Fitting a nanobody to carboxymethylenebutenolidase

How can a binder cover oily side chains when polar and acidic groups, which are costly to strip of water, lie right beside them? A nanobody faces this problem at a mostly helical site on carboxymethylenebutenolidase from Alphaproteobacteria.

Target: MGENILLTSGDSHQLDAYKADPSGPPKGALVVIQEIFGVNSQIRSTVDHFAGLGYTAIAPALFDRVDKKIELGYNEDDFALGRETRGKITDDWITSDIGAAVQEVASAGKVSVIGFCFGGYATFVAACTVDGISAAMPFYGGGIAARLEDMKPKCPIQFHFGDKDAAIPLDDLQKIKDSLQDSPLYVYDDSGHGFTCDDRDSFNPGATERAFERAVAWMDEHAT

Starting nanobody: EVQLVESGGGVVQPGRSLRLSCAASGFTISLYYMHWVRQAPGKGLEWIGNILGPDYTDYNPSLKSLVTISRDDSTNTLYLQMNSLRAEDTAIYYCARSPFGISRLREAYWGKGTLVTVSS

A model of the two together, with the target as the first chain:
């Protein structure tokens, strides 16, 4: 089980984070980036899982820039609040806050970043802007294709998308493939937005299994 | 294809110990929460415990002093050690795997089970 800690970002902003350590010496570190629901039980469960696999893992509360302690579920009102809050988060805040999380866990070894939905986008931004990341794994991140002309990852990066994700045009996937030809891009059958979240109707356990196995293999290759 | 095959069941005298095995194929056992669950005749499912990594185990409090869950990653095999067996430990014992990222039993893959009968 992890614990809540406080991070100080590069611009002096303070944000909460959920951090979990492995039982033995860490084989590396992982920064886990929230969806639009804050660092909720699903994100904390992901942090705890990777700690059980031997990583020092941390989830920074990116929404603290807007309001402290935002933690949402998946009903329509919470979804609407999450979208509104996400709309206020800038790329500079993403870079600064993920950078603070990377620094917090750097003593555990090489640092990877994984993120989902909004966190998938934020993971791409961090891979392009934050020093000290050895591997990045964005999951169903919208808006990445629009940034390919002005942002390039500076670490190995691997993309995961669902074939039924209504929020992400198929043309975007092709643009990413064309622009980042050395970066694997995986598309999962019968999978919509949020397919890795077991508390949502979109959950696809088979696709989740394949995606996380590929993500762990990527970390093993580049960041351990 | 994910497969889980339990073995090591059979008839055993009260007070004795028994180790069950669960051979896993189609996935890497060390990436998932692996569980042991049992079902006594006429009863519902009773969760025994789980394991994700070395020293990353959790147990049903009522069984914690009687059981140990372990695993051998090189053979992709899960184990349940049971000690001081009693007649009420007679059950079908199942191993199960949660989906990645999930510590609780839901949407799990299940083995077919192995019968343990504790009888003099």
């Amino acid at each position: 089980m992890g614990e809540n800690i406080l991070l100080t970002s590069g611009d002096s902003h303070q944000l909460d984070a959920y951090k979990a350590d492995p039982s033995g010496p860490p084989k590396g570190a992982l920064v886990v980036i929230q969806e639009i629901f804050g660092v909720n039980s699903q994100i904390r469960s992901t942090v705890d899982h990777f700690a059980g696999l031997g990583y020092t893992a941390i989830a920074p509360a990116l929404f603290d820039r807007v309001d402290k302690k935002i933690e949402l579920g998946y009903n329509e009102d919470d979804f609407a609040l999450g979208r509104e809050t996400r709309g206020k988060i800038t790329d500079d805040w993403i870079t600064s806050d993920i950078g603070a999380a990377v620094q917090e866990v750097a003593s555990a070894g090489k640092v990877s970043v994984i993120g989902f939905c909004f966190g998938g986008y934020a993971t791409f931004v961090a891979a392009c802007t934050v020093d000290g990341i050895s591997a990045a794994m964005p999951f169903y991140g919208g808006g990445i294709a629009a940034r390919l002309e002005d942002m390039k990852p500076k670490c190995p990066i691997q993309f995961h998308f669902g074939d039924k994700d209504a929020a992400i045009p198929l043309d975007d996937l092709q643009k990413i493939k064309d622009s980042l030809q050395d970066s694997p891009l995986y598309v999962y059958d019968d999978s919509g937005h949020g397919f890795t979240c077991d508390d949502r109707d979109s959950f696809n356990p088979g696709a989740t299994e394949r995606a996380f196995e590929r993500a762990v293999a990527w970390m093993d290759e580049h960041a351990t | 294809e994910v497969q889980l095959v339990e073995s090591g069941g059979g008839v055993v005298q009260p007070g004795r110990s028994l180790r069950l095995s669960c051979a896993a194929s189609g996935f890497t056992i060390s990436l998932y929460y692996m569980h042991w669950v049992r079902q006594a005749p006429g009863k519902g499912l009773e969760w025994i415990g789980n394991i994700l990594g070395p020293d990353y185990t959790d147990y049903n409090p009522s069984l914690k002093s009687l059981v140990t869950i372990s695993r051998d990653d090189s053979t992709n095999t899960l184990y349940l050690q049971m000690n001081s067996l009693r007649a009420e430990d007679t059950a079908i014992y199942y191993c199960a795997r949660s989906p990645f990222g999930i510590s609780r039993l839901r949407e799990a893959y299940w083995g077919k089970g192995t019968l343990v009968t504790v009888s003099s």

All structures and outcomes here are computed, and none is measured in a laboratory. Numbering runs sequentially along each chain, not by an antibody scheme, and residues belong to the nanobody unless marked as the target's. Each mutant is made from and compared with the working design, the best so far.

Problem: In CDR1, Y32 rests against target E209 and hydrogen-bonds to target E213. In CDR2, D55 touches target S23. What does Y32->N/D55->P do?

Solution: The mutant is predicted to bind more weakly and has no reliable pose. Asparagine's shorter reach or proline's constraint on the backbone could be responsible.

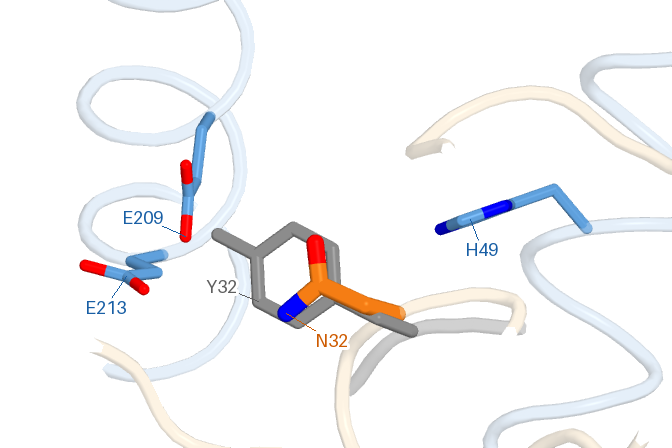
Y32->N near target H49, E209 and E213, with the old side chain gray, the new one orange and target residues blue. Dashes in these pictures mark polar contacts in a single prediction; the text counts only contacts that most of the models share.

Problem: Y33 in CDR1 lies against target H49. What follows from Y33->F, which removes only the hydroxyl?

Solution: Predicted affinity is lower. The mutant's placement is uncertain, but the hydroxyl appears to contribute something the ring alone cannot.

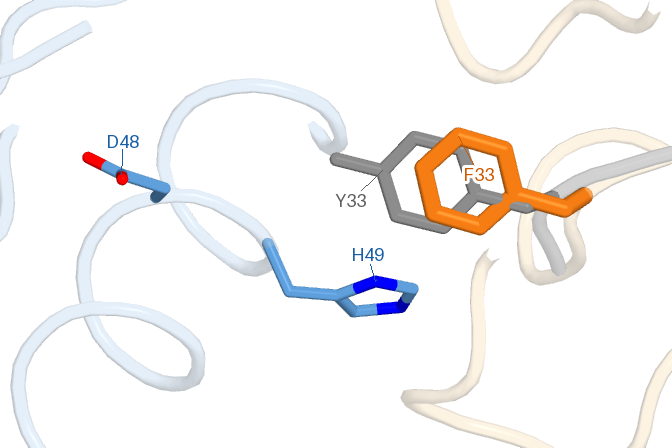
Y33->F beside target D48 and H49.

Problem: In CDR3, F100 nestles among target H49, F50, L53, F212 and V216, while R104 forms salt bridges with target D198 and D199. How does F100->R/R104->E fare?

Solution: It underperforms badly in silico, with no dependable pose. Either mutation could hurt, since one brings charge to a largely hydrophobic pocket and the other sets an acid against acids.

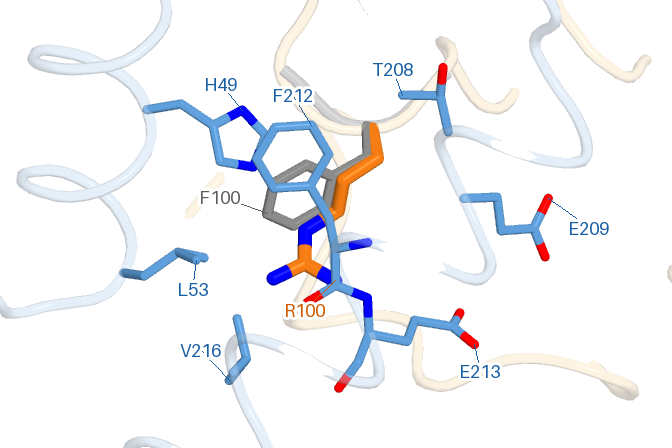
F100->R overlaid on the earlier design's pose, near target H49, L53, F212 and V216.

Problem: L31 in CDR1 touches target L53, and its backbone hydrogen-bonds to target H49. P54 in CDR2 grazes target S23. What about L31->V/P54->Y?

Solution: The pair is computed to be unfavorable, and its contacts cannot be assigned with confidence. Valine may fall short of target L53, or replacing proline may loosen CDR2.

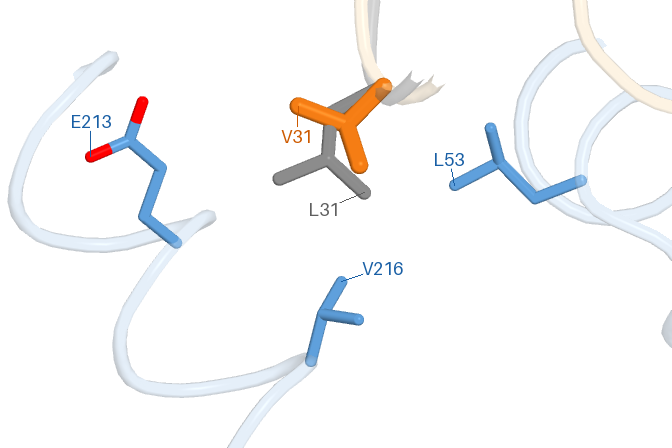
L31->V overlaid on the earlier design's pose, near target L53, E213 and V216.

Problem: E107 in CDR3 only brushes target F203 and P205. What is the effect of E107->H?

Solution: Predicted affinity is higher, and this becomes the working design. H107 settles against target F203, although R106 loses its salt bridge to target D198. A mostly neutral ring probably suits the aromatic neighbor better than a carboxylate does, especially on an acidic surface.

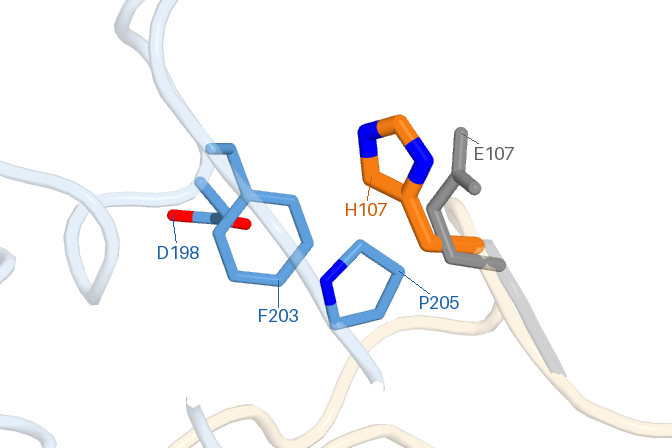
E107->H with target D198, F203 and P205.

Problem: In CDR3, the G101 backbone hydrogen-bonds to target S45 and H49, and Y109 skims target P205 and E209. How does G101->L/Y109->R compare?

Solution: It underperforms in silico. L101 contacts target T46, H49, F50 and F212 but loses the bond to target S45, while R109 finds no lasting partner. F100 also loses target V216, and R106 its bridge to target D199. The added bulk may displace the loop.

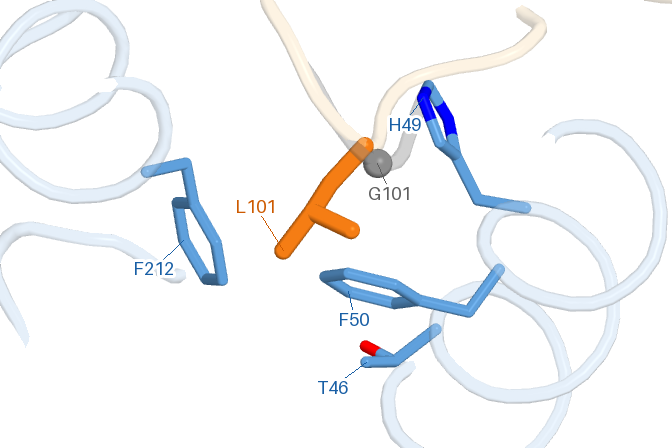
G101->L among target T46, H49, F50 and F212.

Problem: S30 in CDR1 hardly reaches target L53. What happens with S30->W?

Solution: Predicted affinity is about the same, so S30 stays. Tryptophan does lean on target L53, but perhaps too peripherally to matter.

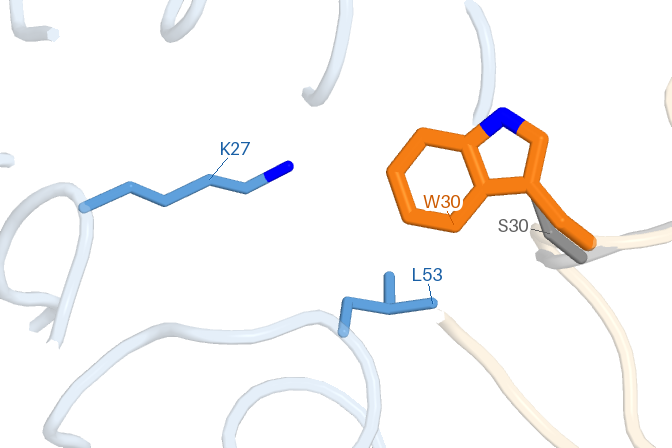
S30->W near target K27 and L53.

Problem: G53 in CDR2 grazes target G52, and I102 in CDR3 rests on target D198. What does G53->S/I102->T bring?

Solution: This mutant outperforms the working design in silico and replaces it. S53 still makes only slight contact, the T102 backbone hydrogen-bonds to target H49, and Y32 loses contact with target E209. The new bond may help, as may removing an oily group from beside an acid, but neither mutation is tested alone.

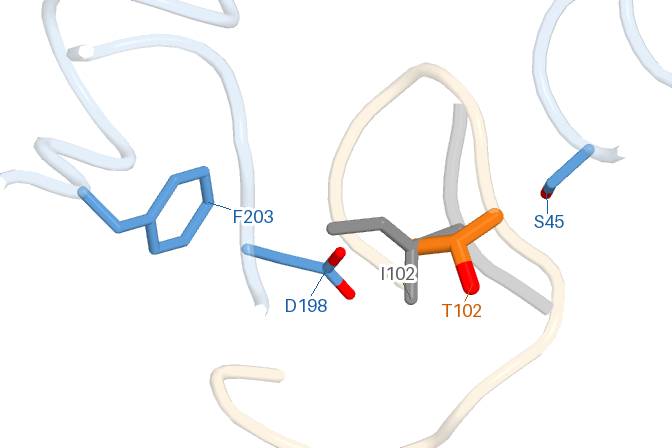
I102->T with target S45, D198 and F203.

Problem: Y33 contacts target H49, and L52 in CDR2 spans target H49, G52 and L53. Where does Y33->H/L52->V land?

Solution: It is predicted to bind much more weakly. H33 touches and hydrogen-bonds to target H49, but V52 retains only target G52, and G101 loses its backbone bond to target H49. The new bond apparently cannot repay these losses.

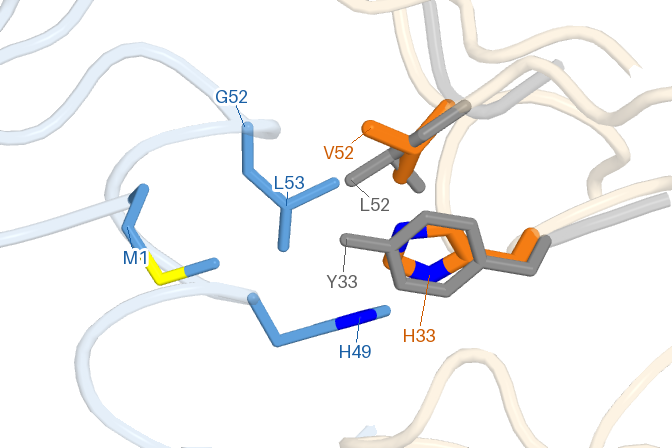
Y33->H/L52->V around target H49, G52 and L53.

Problem: Y56 in CDR2 now touches target M1 and G52 and hydrogen-bonds to the backbone of target D21. P99 in CDR3 meets target F203. What results from Y56->F/P99->Y?

Solution: Predicted affinity is lower. F56 keeps only target G52, while Y99 contacts target D198 and F203 and hydrogen-bonds to the former. Y32 regains target E209. Losing the Y56 hydroxyl, or fitting a large ring at 99, may outweigh the gains.

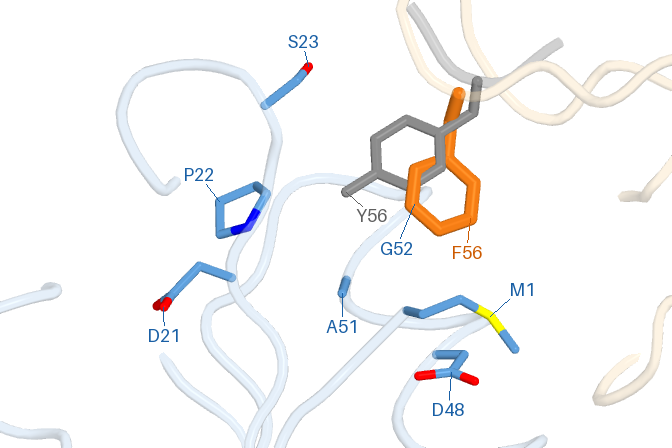
Y56->F near target M1, D21 and G52.

Problem: F100 still sits among target H49, F50, L53, F212 and V216. What does F100->R do alone?

Solution: The mutation is computed to be strongly unfavorable, and no trustworthy pose emerges. This isolates position 100, where the pocket probably cannot compensate for burying a charge.

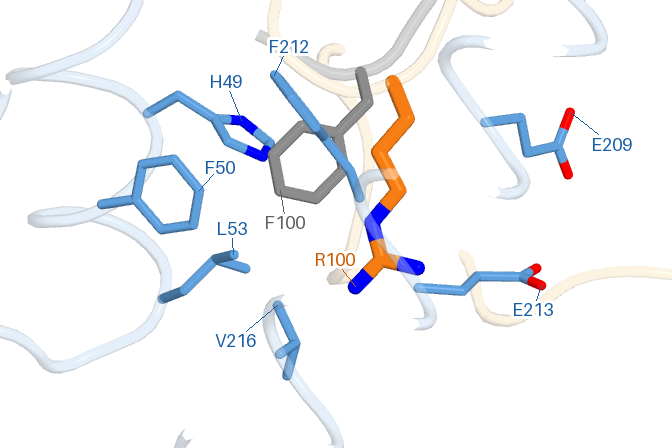
F100->R among target H49, F50, L53, F212 and V216.

Problem: G26 in CDR1 lightly touches target E209, and R104 pairs with target D198 and D199. How does G26->A/R104->W perform?

Solution: Predicted affinity is far lower. Neither new residue holds a steady contact with the target. The lost salt bridges are the likeliest cause, though A26 may contribute.

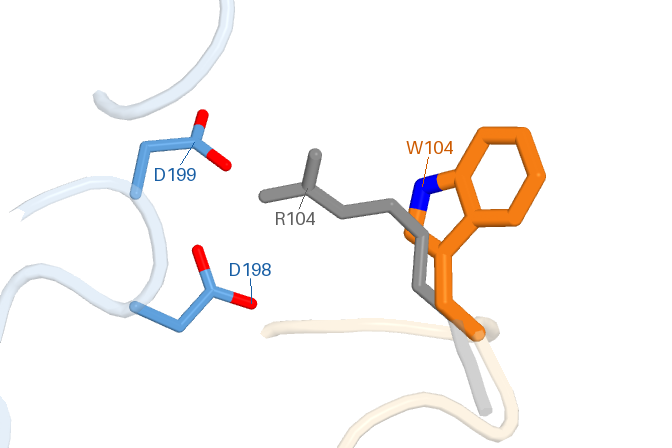
R104->W beside target D198 and D199.

Problem: I29 in CDR1 has no consistent target contact, and P99 lies against target F203. What comes of I29->F/P99->V?

Solution: The mutant is predicted to bind more tightly, and both mutations carry forward. V99 keeps target F203, and F29 also lacks a steady partner. Elsewhere, T28 gains a hydrogen bond to target E213 and L31 gains contact with target L53, while F100 loses target V216. The mutated residues' own contacts do not explain the gain; the loops may shift subtly.

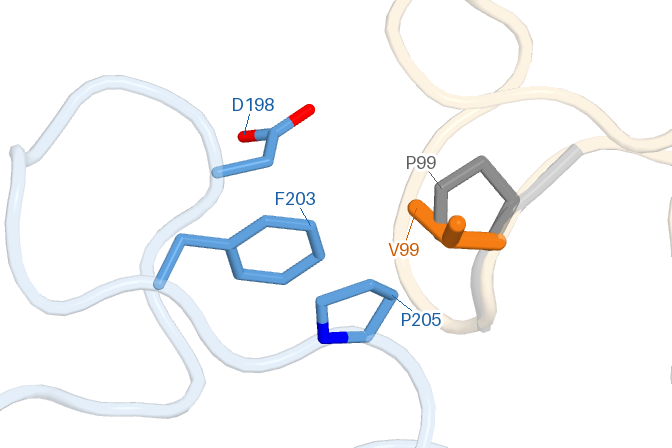
P99->V with target D198, F203 and P205.

Problem: Y32 touches and hydrogen-bonds to target E213, and S103 in CDR3 brushes target S45. What does Y32->N/S103->Q do?

Solution: It performs about equally in silico and is not kept. N32 hydrogen-bonds to target E209, and Q103 has no stable contact. Y56 gains a bond to the backbone of target S23, while R97 and V99 add packing against target E209 and T208, respectively. These contacts may offset the lost ring. Tolerance of N32 here casts suspicion on D55->P in the first mutant, although the backgrounds differ.

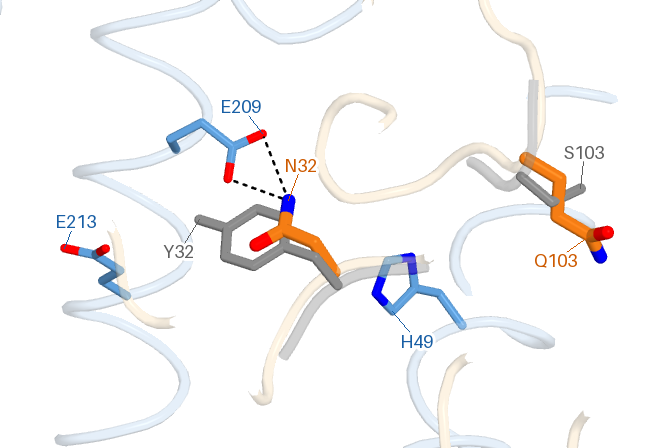
Y32->N/S103->Q near target H49, E209 and E213.

The best design overall carries I29->F/G53->S/P99->V/I102->T/E107->H. Its interface is modelled with confidence, and its predicted affinity is far higher than that of the starting nanobody.

Final nanobody: EVQLVESGGGVVQPGRSLRLSCAASGFTFSLYYMHWVRQAPGKGLEWIGNILSPDYTDYNPSLKSLVTISRDDSTNTLYLQMNSLRAEDTAIYYCARSVFGTSRLRHAYWGKGTLVTVSS

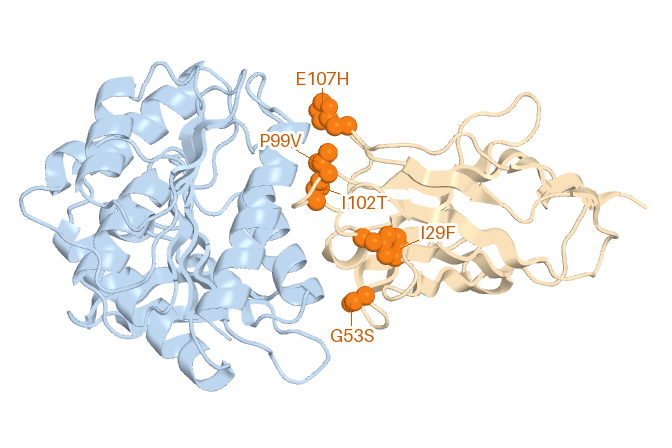
The whole final complex, with the target pale blue, the nanobody pale orange and side chains that differ from the start as orange spheres.

The predictions favor a hydrophobic ring at 100, seated among target H49, F50, L53 and F212, and arginine at 104 facing target D198 and D199. R97 and R106 add salt bridges to target E209 and D199, respectively, and histidine is preferred to glutamate at 107, beside target F203. Around target H49, G52 and L53, the favored set is L31, Y33, L52, Y56 and G101, which combines leucine and tyrosine packing with backbone hydrogen bonds. S53 with T102, and F29 with V99, are supported only as pairs.

The predictions argue against charge at 100 and against removing the Y33 hydroxyl. With less certainty, because the mutations come paired, they also disfavor shortening those leucines, enlarging G101, removing the Y56 hydroxyl, placing proline at 55 and giving up the positive charge at 104.